Substitutions in an antibody Fv against a regulator of ribonuclease activity B domain

The target was the regulator of ribonuclease activity B domain-containing protein from Gammaproteobacteria.

Target sequence: MLGAKSMKSNNYERNVKVLEALQDAGSNVDKEHNIEHHFYCVSEESYQKLLELGRSAGYKIMFEGSADYGDGKMWQLDLVKSVKPSIDVLEAQTLELEAFAEKTESDYDGWGTEVEV

Starting heavy (HC) and light (LC) chains, each numbered sequentially: VH: EVQLQESGPSLVKPSQTLSLTCSVTGDSISSQRWSWIRKFPGNKLEYMGYIYKDIPLPYHPSLKSRISITRDTSKNQYYLQLNSVTTEDTATYYCASIRDAVWGAGTTVTVSS VL: DIVLTQSPATLSVTPGDSVSLSCRASQSVRHGFHWYQQKSHESPRLLIKYISLRASGIPSRFSGSGSGTDFTLSINSVETEDFGMYFCQQSKNGVSTFGGGTKLEIK

Structure prediction before any mutation:
Amino acid sequence: MLGAKSMKSNNYERNVKVLEALQDAGSNVDKEHNIEHHFYCVSEESYQKLLELGRSAGYKIMFEGSADYGDGKMWQLDLVKSVKPSIDVLEAQTLELEAFAEKTESDYDGWGTEVEV
Amino acid sequence: EVQLQESGPSLVKPSQTLSLTCSVTGDSISSQRWSWIRKFPGNKLEYMGYIYKDIPLPYHPSLKSRISITRDTSKNQYYLQLNSVTTEDTATYYCASIRDAVWGAGTTVTVSS
Amino acid sequence: DIVLTQSPATLSVTPGDSVSLSCRASQSVRHGFHWYQQKSHESPRLLIKYISLRASGIPSRFSGSGSGTDFTLSINSVETEDFGMYFCQQSKNGVSTFGGGTKLEIK
Repeated sequence: MLGAKSMKSNNYERNVKVLEALQDAGSNVDKEHNIEHHFYCVSEESYQKLLELGRSAGYKIMFEGSADYGDGKMWQLDLVKSVKPSIDVLEAQTLELEAFAEKTESDYDGWGTEVEV
Repeated sequence: EVQLQESGPSLVKPSQTLSLTCSVTGDSISSQRWSWIRKFPGNKLEYMGYIYKDIPLPYHPSLKSRISITRDTSKNQYYLQLNSVTTEDTATYYCASIRDAVWGAGTTVTVSS
Repeated sequence: DIVLTQSPATLSVTPGDSVSLSCRASQSVRHGFHWYQQKSHESPRLLIKYISLRASGIPSRFSGSGSGTDFTLSINSVETEDFGMYFCQQSKNGVSTFGGGTKLEIK
């Protein structure tokens, strides 16, 4: 049986540091956390495609808002899933979401959460 | 309209801890990501880090052992703490919203013995 | 770290001239590329966000363009209020860096 390849996301070092910061803040990582993954899109088409992919992959959608600029509009949104945060879980999510950003010409910008005690 | 204002000491001695406050009005500090940026003499800008909810991310690599960003939602404020300062930390410090790209007026901090 | 190199360091022009300010990234960046203006005794002001989207209240004489590693801020018919410092910024993978700035000054 061929072993699965271990791939690191483009945000691997960020995920390690975020997880350390979460633990240092006193969070119990054995509890589920709502992991809020941040995106932005510079077209409505990119935004709608990202919503579709996110829902299909079981993420909940949180719409942070949109801002008008002189010649266009920008959308910001979160894709949210409840998981027990570990480096393996966060890397799996981040690899998936980086691929979504690539497919939709959107930008993935990391994640955040609230402390769970 | 979002407004940000920095406050804190203008003079800090080497090896001490620099502590700054950003007061936010016009938006909840829970609503977006909030950053600290500094401008050195000679006009060089350096991103320091941001905070979202309770989690500060990411810190500039040169600062990661010395920096702490925290918040107090009841006061609608967030904070910068920079430990073990040297004269190279002399700069104007800005707080800024990431979503809106609105900056505070800045506060100049001199590190001098 | 992604290094942003702005050129020229100083650009001396007469009001009415049209100019282009360059920012080159040490590696390819995505849409998170922005331009700021900073005048003396003021905080930085967002001009252009996401490469080409002009911020609210910014005159149409400012425009941004580029992709990959090469980005340009264009000012068509410079006005006296435009003199000051200009900075580029990128935020690929959440770690932000700024260019060294271009000073736009009167000839």

All the structures and binding outcomes here came from computation, and none was measured.

1. The first design made one substitution in the starting binder, LC N93F, and the predicted outcome was a decline in binding. This CDR-L3 asparagine had made a backbone hydrogen bond to target R14, whereas phenylalanine rested against target N10. The ring apparently gained too little on that polar loop to replace the bond.

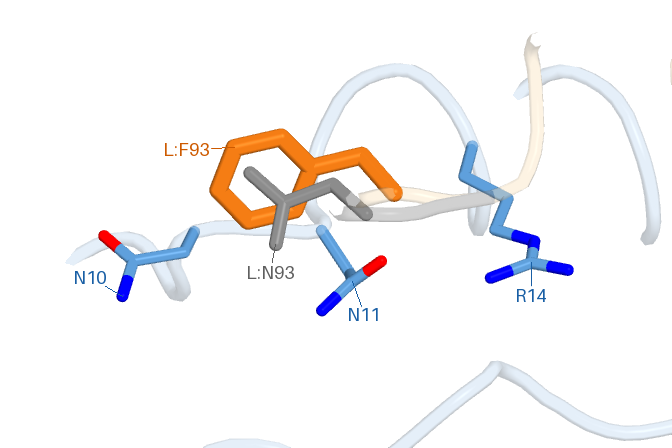
LC N93F, with the old side chain in gray, the new one in orange, and target N10, N11 and R14 in blue. In every panel, a dashed line is a polar contact in that particular model; the text goes by what most predictions agree on, which may be fewer bonds.

2. HC Y52V made a looser binder in the prediction. In CDR-H2, the tyrosine had hydrogen-bonded to target E36 and lain against E36, H38 and G112. Valine, short and without a hydroxyl, only grazed the surface, suggesting that reach mattered here.

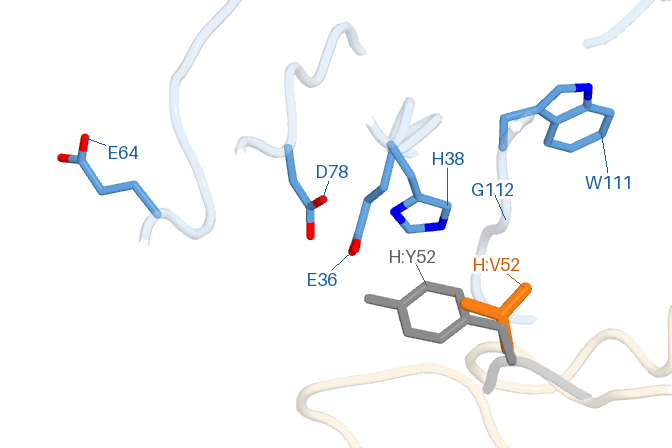
HC Y52V near target E36, H38, W111 and G112.

3. With LC V95E, the binder was predicted to hold the target more tightly. The CDR-L3 valine had lacked a lasting partner, while glutamate formed a salt bridge with target R14. Nearby, LC K92 gained a hydrogen bond to the target Y108 backbone, and LC N93 bonded to target N11 and packed against R14. Pairing the charges probably helped seat the loop. This design became the running best.

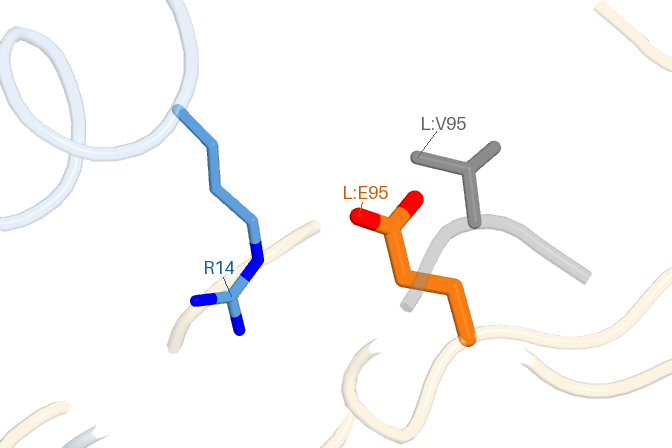
LC V95E beside target R14.

4. The modelled interface for HC I55V was worse than that of the running best. Both CDR-H2 side chains touched target L22 and T113, though the smaller valine may have filled the space less well. Elsewhere, HC K53 gained a salt bridge to target E36 and LC K92 lost its bond to target Y108, so the contacts gave no clear explanation.

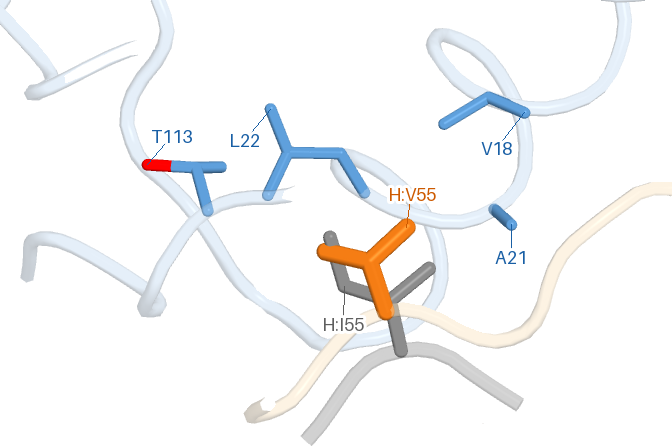
HC I55V among target V18, A21, L22 and T113.

5. After HC L57F, predicted affinity was about level with the running best. The CDR-H2 leucine had covered V18 and A21 on a target helix, and phenylalanine kept only V18. The larger hydrophobic group seemed tolerated but offered no advantage, so leucine stayed.

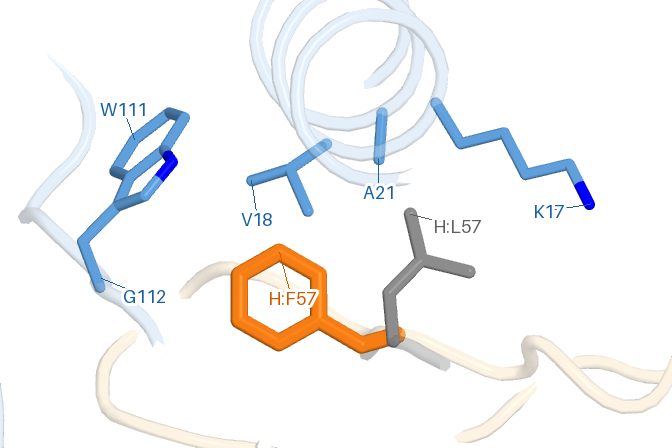
HC L57F near target K17, V18 and A21.

6. This design introduced LC G32A, and the computed outcome was an improvement. The CDR-L1 glycine had made no steady contact, and alanine merely brushed target D107. Farther away, HC L57 traded target A21 for K17, and the backbones of HC P58 and HC Y59 gained hydrogen bonds to that lysine. Alanine restricts backbone motion, so the benefit may have been indirect. It joined LC V95E in the running best.

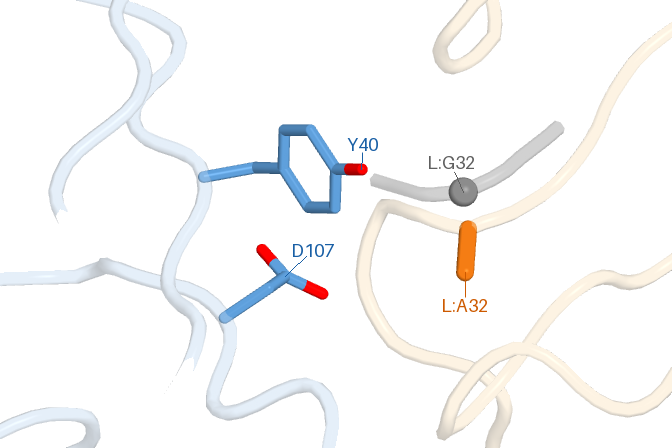
LC G32A beside target Y40 and D107.

7. LC S91R was expected to bind more loosely than the running best. The CDR-L3 serine had only skimmed target D109, while arginine formed a salt bridge with it. That new contact did not explain the decline, although fitting a bulky, charged group here may have cost more than the pairing returned.

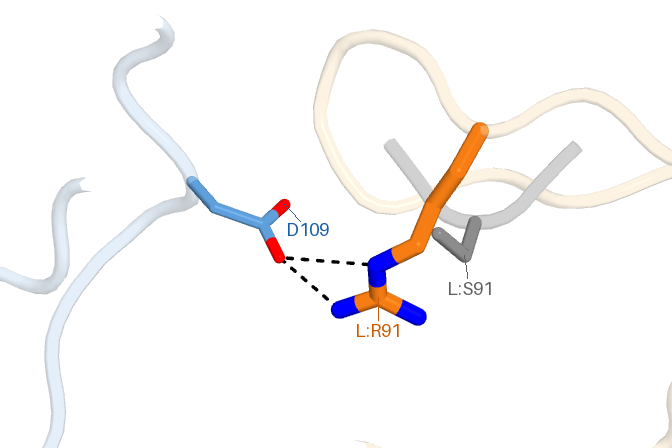
LC S91R beside target D109.

8. With HC R99L, the modelled binder held the target far more loosely. The CDR-H3 arginine had lain against target F63 and Q76 and hydrogen-bonded to Q76. Leucine offered only a backbone bond to target Y69, and several CDR-H2 packing contacts disappeared. The site appeared to suit a long side chain with a polar tip.

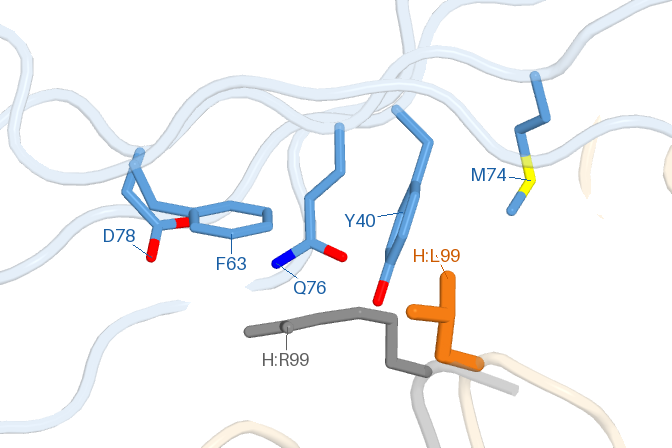
HC R99L among target Y40, F63, M74 and Q76.

9. The predicted interface for HC I98V was far worse than that of the running best. Either CDR-H3 residue made only glancing contact with target Y40, leaving the size of the loss unexplained locally. However, HC I55 lost target A21 and V115, and HC P58 lost target K17, hinting that isoleucine supported the shape of the binding surface.

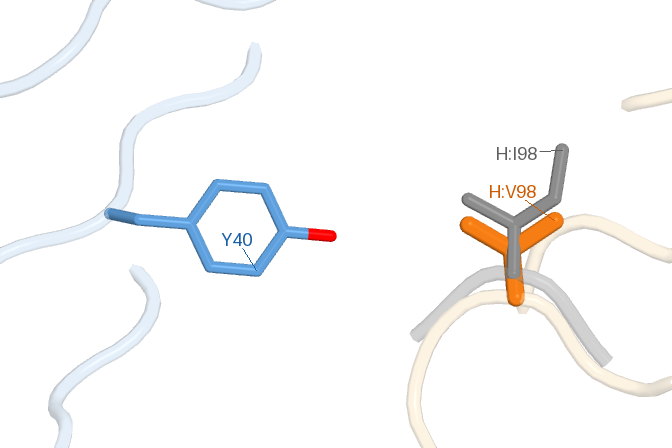
HC I98V near target Y40.

10. After LC N93Q, the binder showed a large loss in predicted affinity. In the running best, asparagine hydrogen-bonded to target N11 and the G110 backbone, bonded through its own backbone to D109, and packed against R14 and D109. Glutamine managed just bonds to the target N10 backbone and R14. One extra methylene probably put the amide out of register.

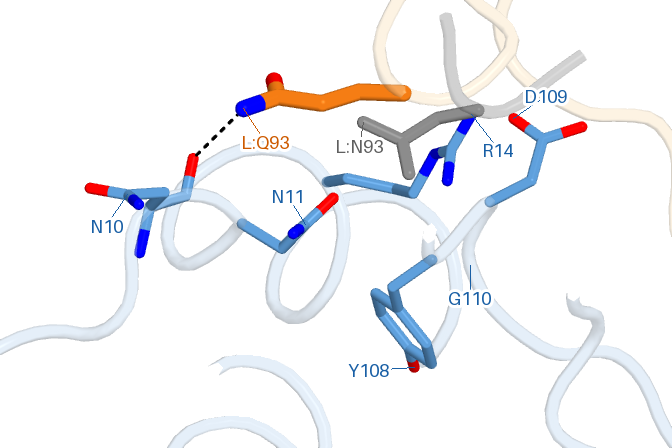
LC N93Q among target N10, N11, R14, D109 and G110.

11. The substitution here was LC S91G, and the predicted outcome was a steep decline. Glycine, like serine, scarcely met target D109, yet HC I55 and HC L57 lost packing contacts. With arginine also disfavored, serine may have been small enough to fit while keeping CDR-L3 less flexible than glycine did.

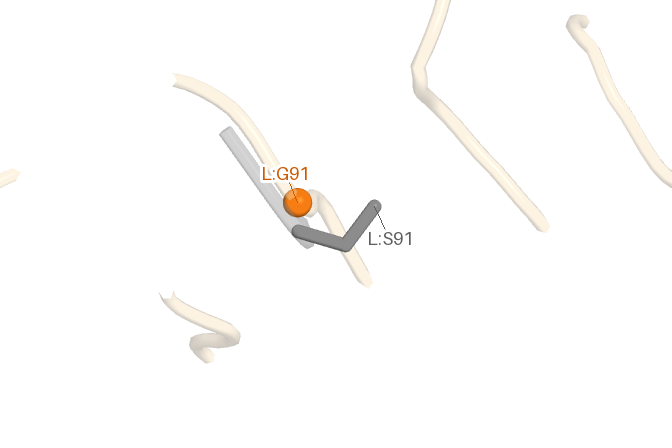
LC S91G, with no target residue close enough to be drawn.

12. LC N93S gave a much looser binder in the model. Serine made only a backbone bond to target R14, giving up the asparagine's links to N11, D109 and G110. Both a shorter and a longer polar residue had now fared badly, which pointed to a need for asparagine's particular geometry.

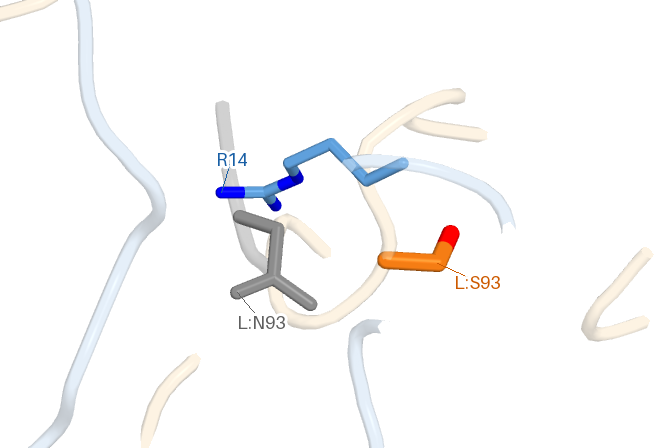
LC N93S near target R14, with the old binder laid onto the new pose.

13. With LC Y50S, the binder was predicted to bind about as before. The CDR-L2 tyrosine had rested on target Y40, V42 and M74, whereas serine lightly touched the latter two. LC K49 picked up packing against target M74, perhaps compensating for the missing ring. The running best kept tyrosine.

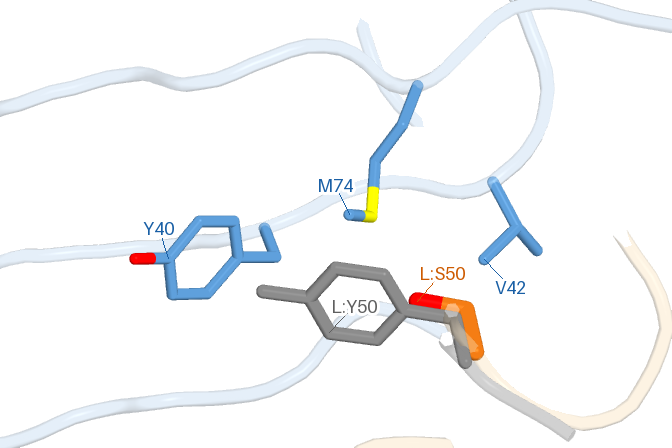
LC Y50S beside target Y40, V42 and M74.

14. The computed interface for LC L53M was roughly equal to that of the running best. Both CDR-L2 residues touched target Y69, with methionine exchanging G72 for V42 and K73. This looked like an even trade between similarly sized hydrophobic groups, and it was not carried forward.

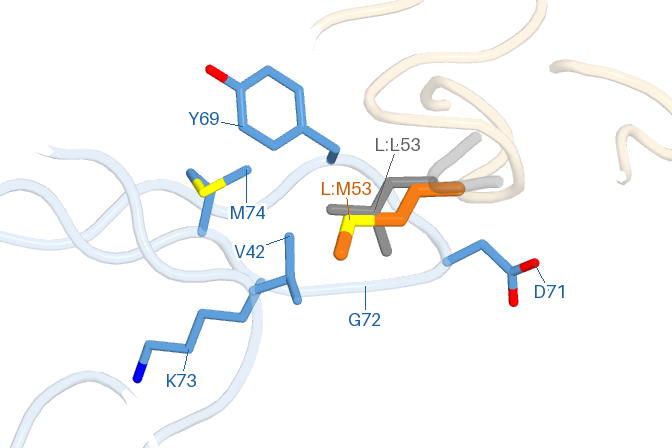
LC L53M among target V42, Y69, G72 and K73.

15. After LC G94K, predicted affinity fell sharply. The CDR-L3 glycine had hydrogen-bonded through its backbone to target D109. Lysine found no stable partner, and some CDR-H2 packing was lost too. The loop may have needed a conformation or a close approach that glycine allowed and lysine did not.

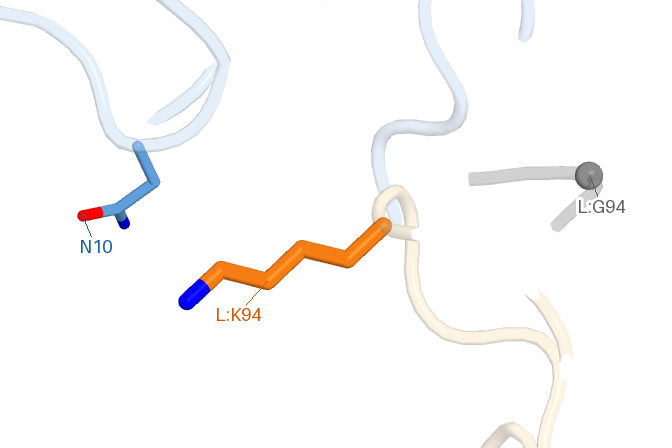
LC G94K near target N10, with the old binder laid onto the new pose.

16. This design carried HC Y52N, and the modelled outcome was a large decline. Asparagine hydrogen-bonded to target H38 and the W111 backbone, but gave up the tyrosine's packing and its bond to E36. HC K53 also lost its salt bridge to target E114. The new polar contacts seemed a poor replacement for the ring and its hydroxyl.

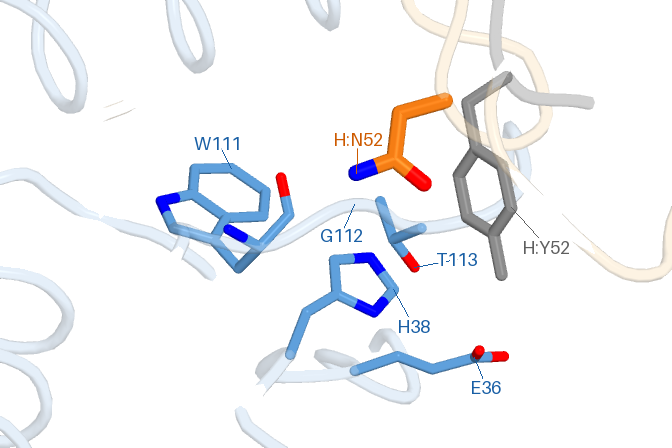
HC Y52N near target E36, H38, W111 and G112.

17. HC K53H was predicted to make a tighter binder than the running best. The CDR-H2 lysine had packed against target E114 and formed a salt bridge with it. Histidine lost the bridge but kept the packing, adding contact with target T113 and a hydrogen bond to E36. Meanwhile, HC R99 traded target F63 for Y40 and lost its bond to Q76. The compact polar ring probably fitted better than a flexible charge, and it entered the running best.

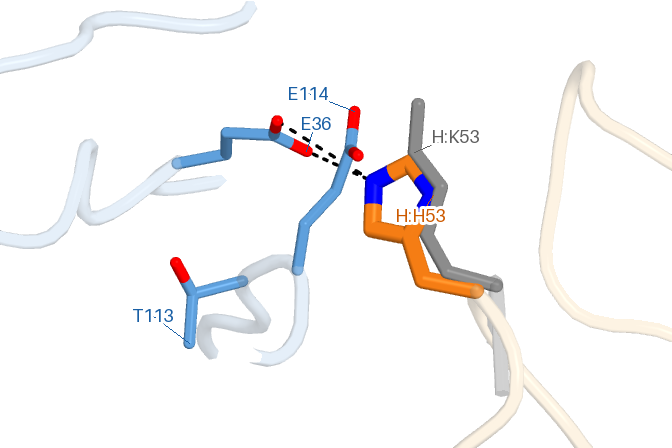
HC K53H beside target E36, T113 and E114.

18. With HC Y52R, the binder was expected to hold the target far more loosely. Arginine packed against and hydrogen-bonded to target H38 and formed a salt bridge with D78, but lost the tyrosine's bond to E36 and its packing on G112. HC L57 and HC P58 also let go of target K17. Length alone was apparently no substitute for tyrosine's shape and hydroxyl.

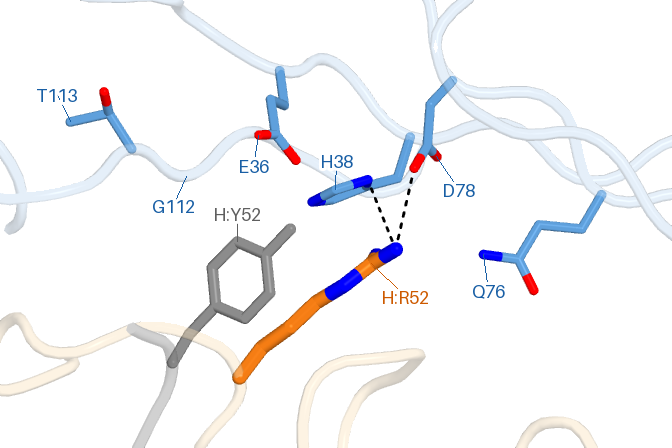
HC Y52R among target E36, H38, D78 and G112.

The best design overall combined HC K53H with LC G32A/V95E. It was predicted to bind far better than the start, and its interface was modelled with confidence.

Final sequences: VH: EVQLQESGPSLVKPSQTLSLTCSVTGDSISSQRWSWIRKFPGNKLEYMGYIYHDIPLPYHPSLKSRISITRDTSKNQYYLQLNSVTTEDTATYYCASIRDAVWGAGTTVTVSS VL: DIVLTQSPATLSVTPGDSVSLSCRASQSVRHAFHWYQQKSHESPRLLIKYISLRASGIPSRFSGSGSGTDFTLSINSVETEDFGMYFCQQSKNGESTFGGGTKLEIK

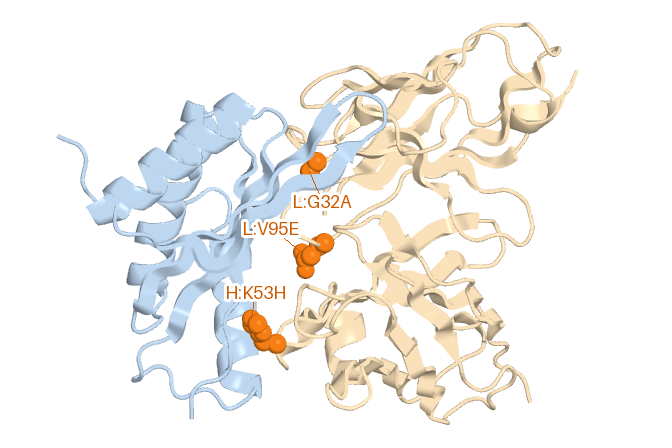
The final complex, with the target in pale blue, the binder in pale orange, and HC K53H and LC G32A/V95E as orange spheres.

So what did this target want from a binder? In CDR-L3, the predictions favored an acidic residue at LC 95 facing target R14 and K17, asparagine at LC 93 linking target N11 to the D109 and G110 strand, and glycine at LC 94. In CDR-H2, they favored tyrosine at HC 52 and histidine at HC 53, both bonding to target E36, with isoleucine at HC 55 and a hydrophobic residue at HC 57 against the target helix. Arginine was preferred to leucine at HC 99, beside target Q76. HC R33, HC K64, LC R30 and LC R54 also paired with acidic target residues, although they were never varied.

The predictions also favored alanine at LC 32, serine at LC 91 and isoleucine at HC 98, despite their faint contacts, while LC 50 and LC 53 each tolerated the one alternative tried. They argued against trimming either isoleucine, resizing LC N93, putting long basic side chains at LC 91 or LC 94, and giving up HC Y52, even in return for a new hydrogen bond or salt bridge.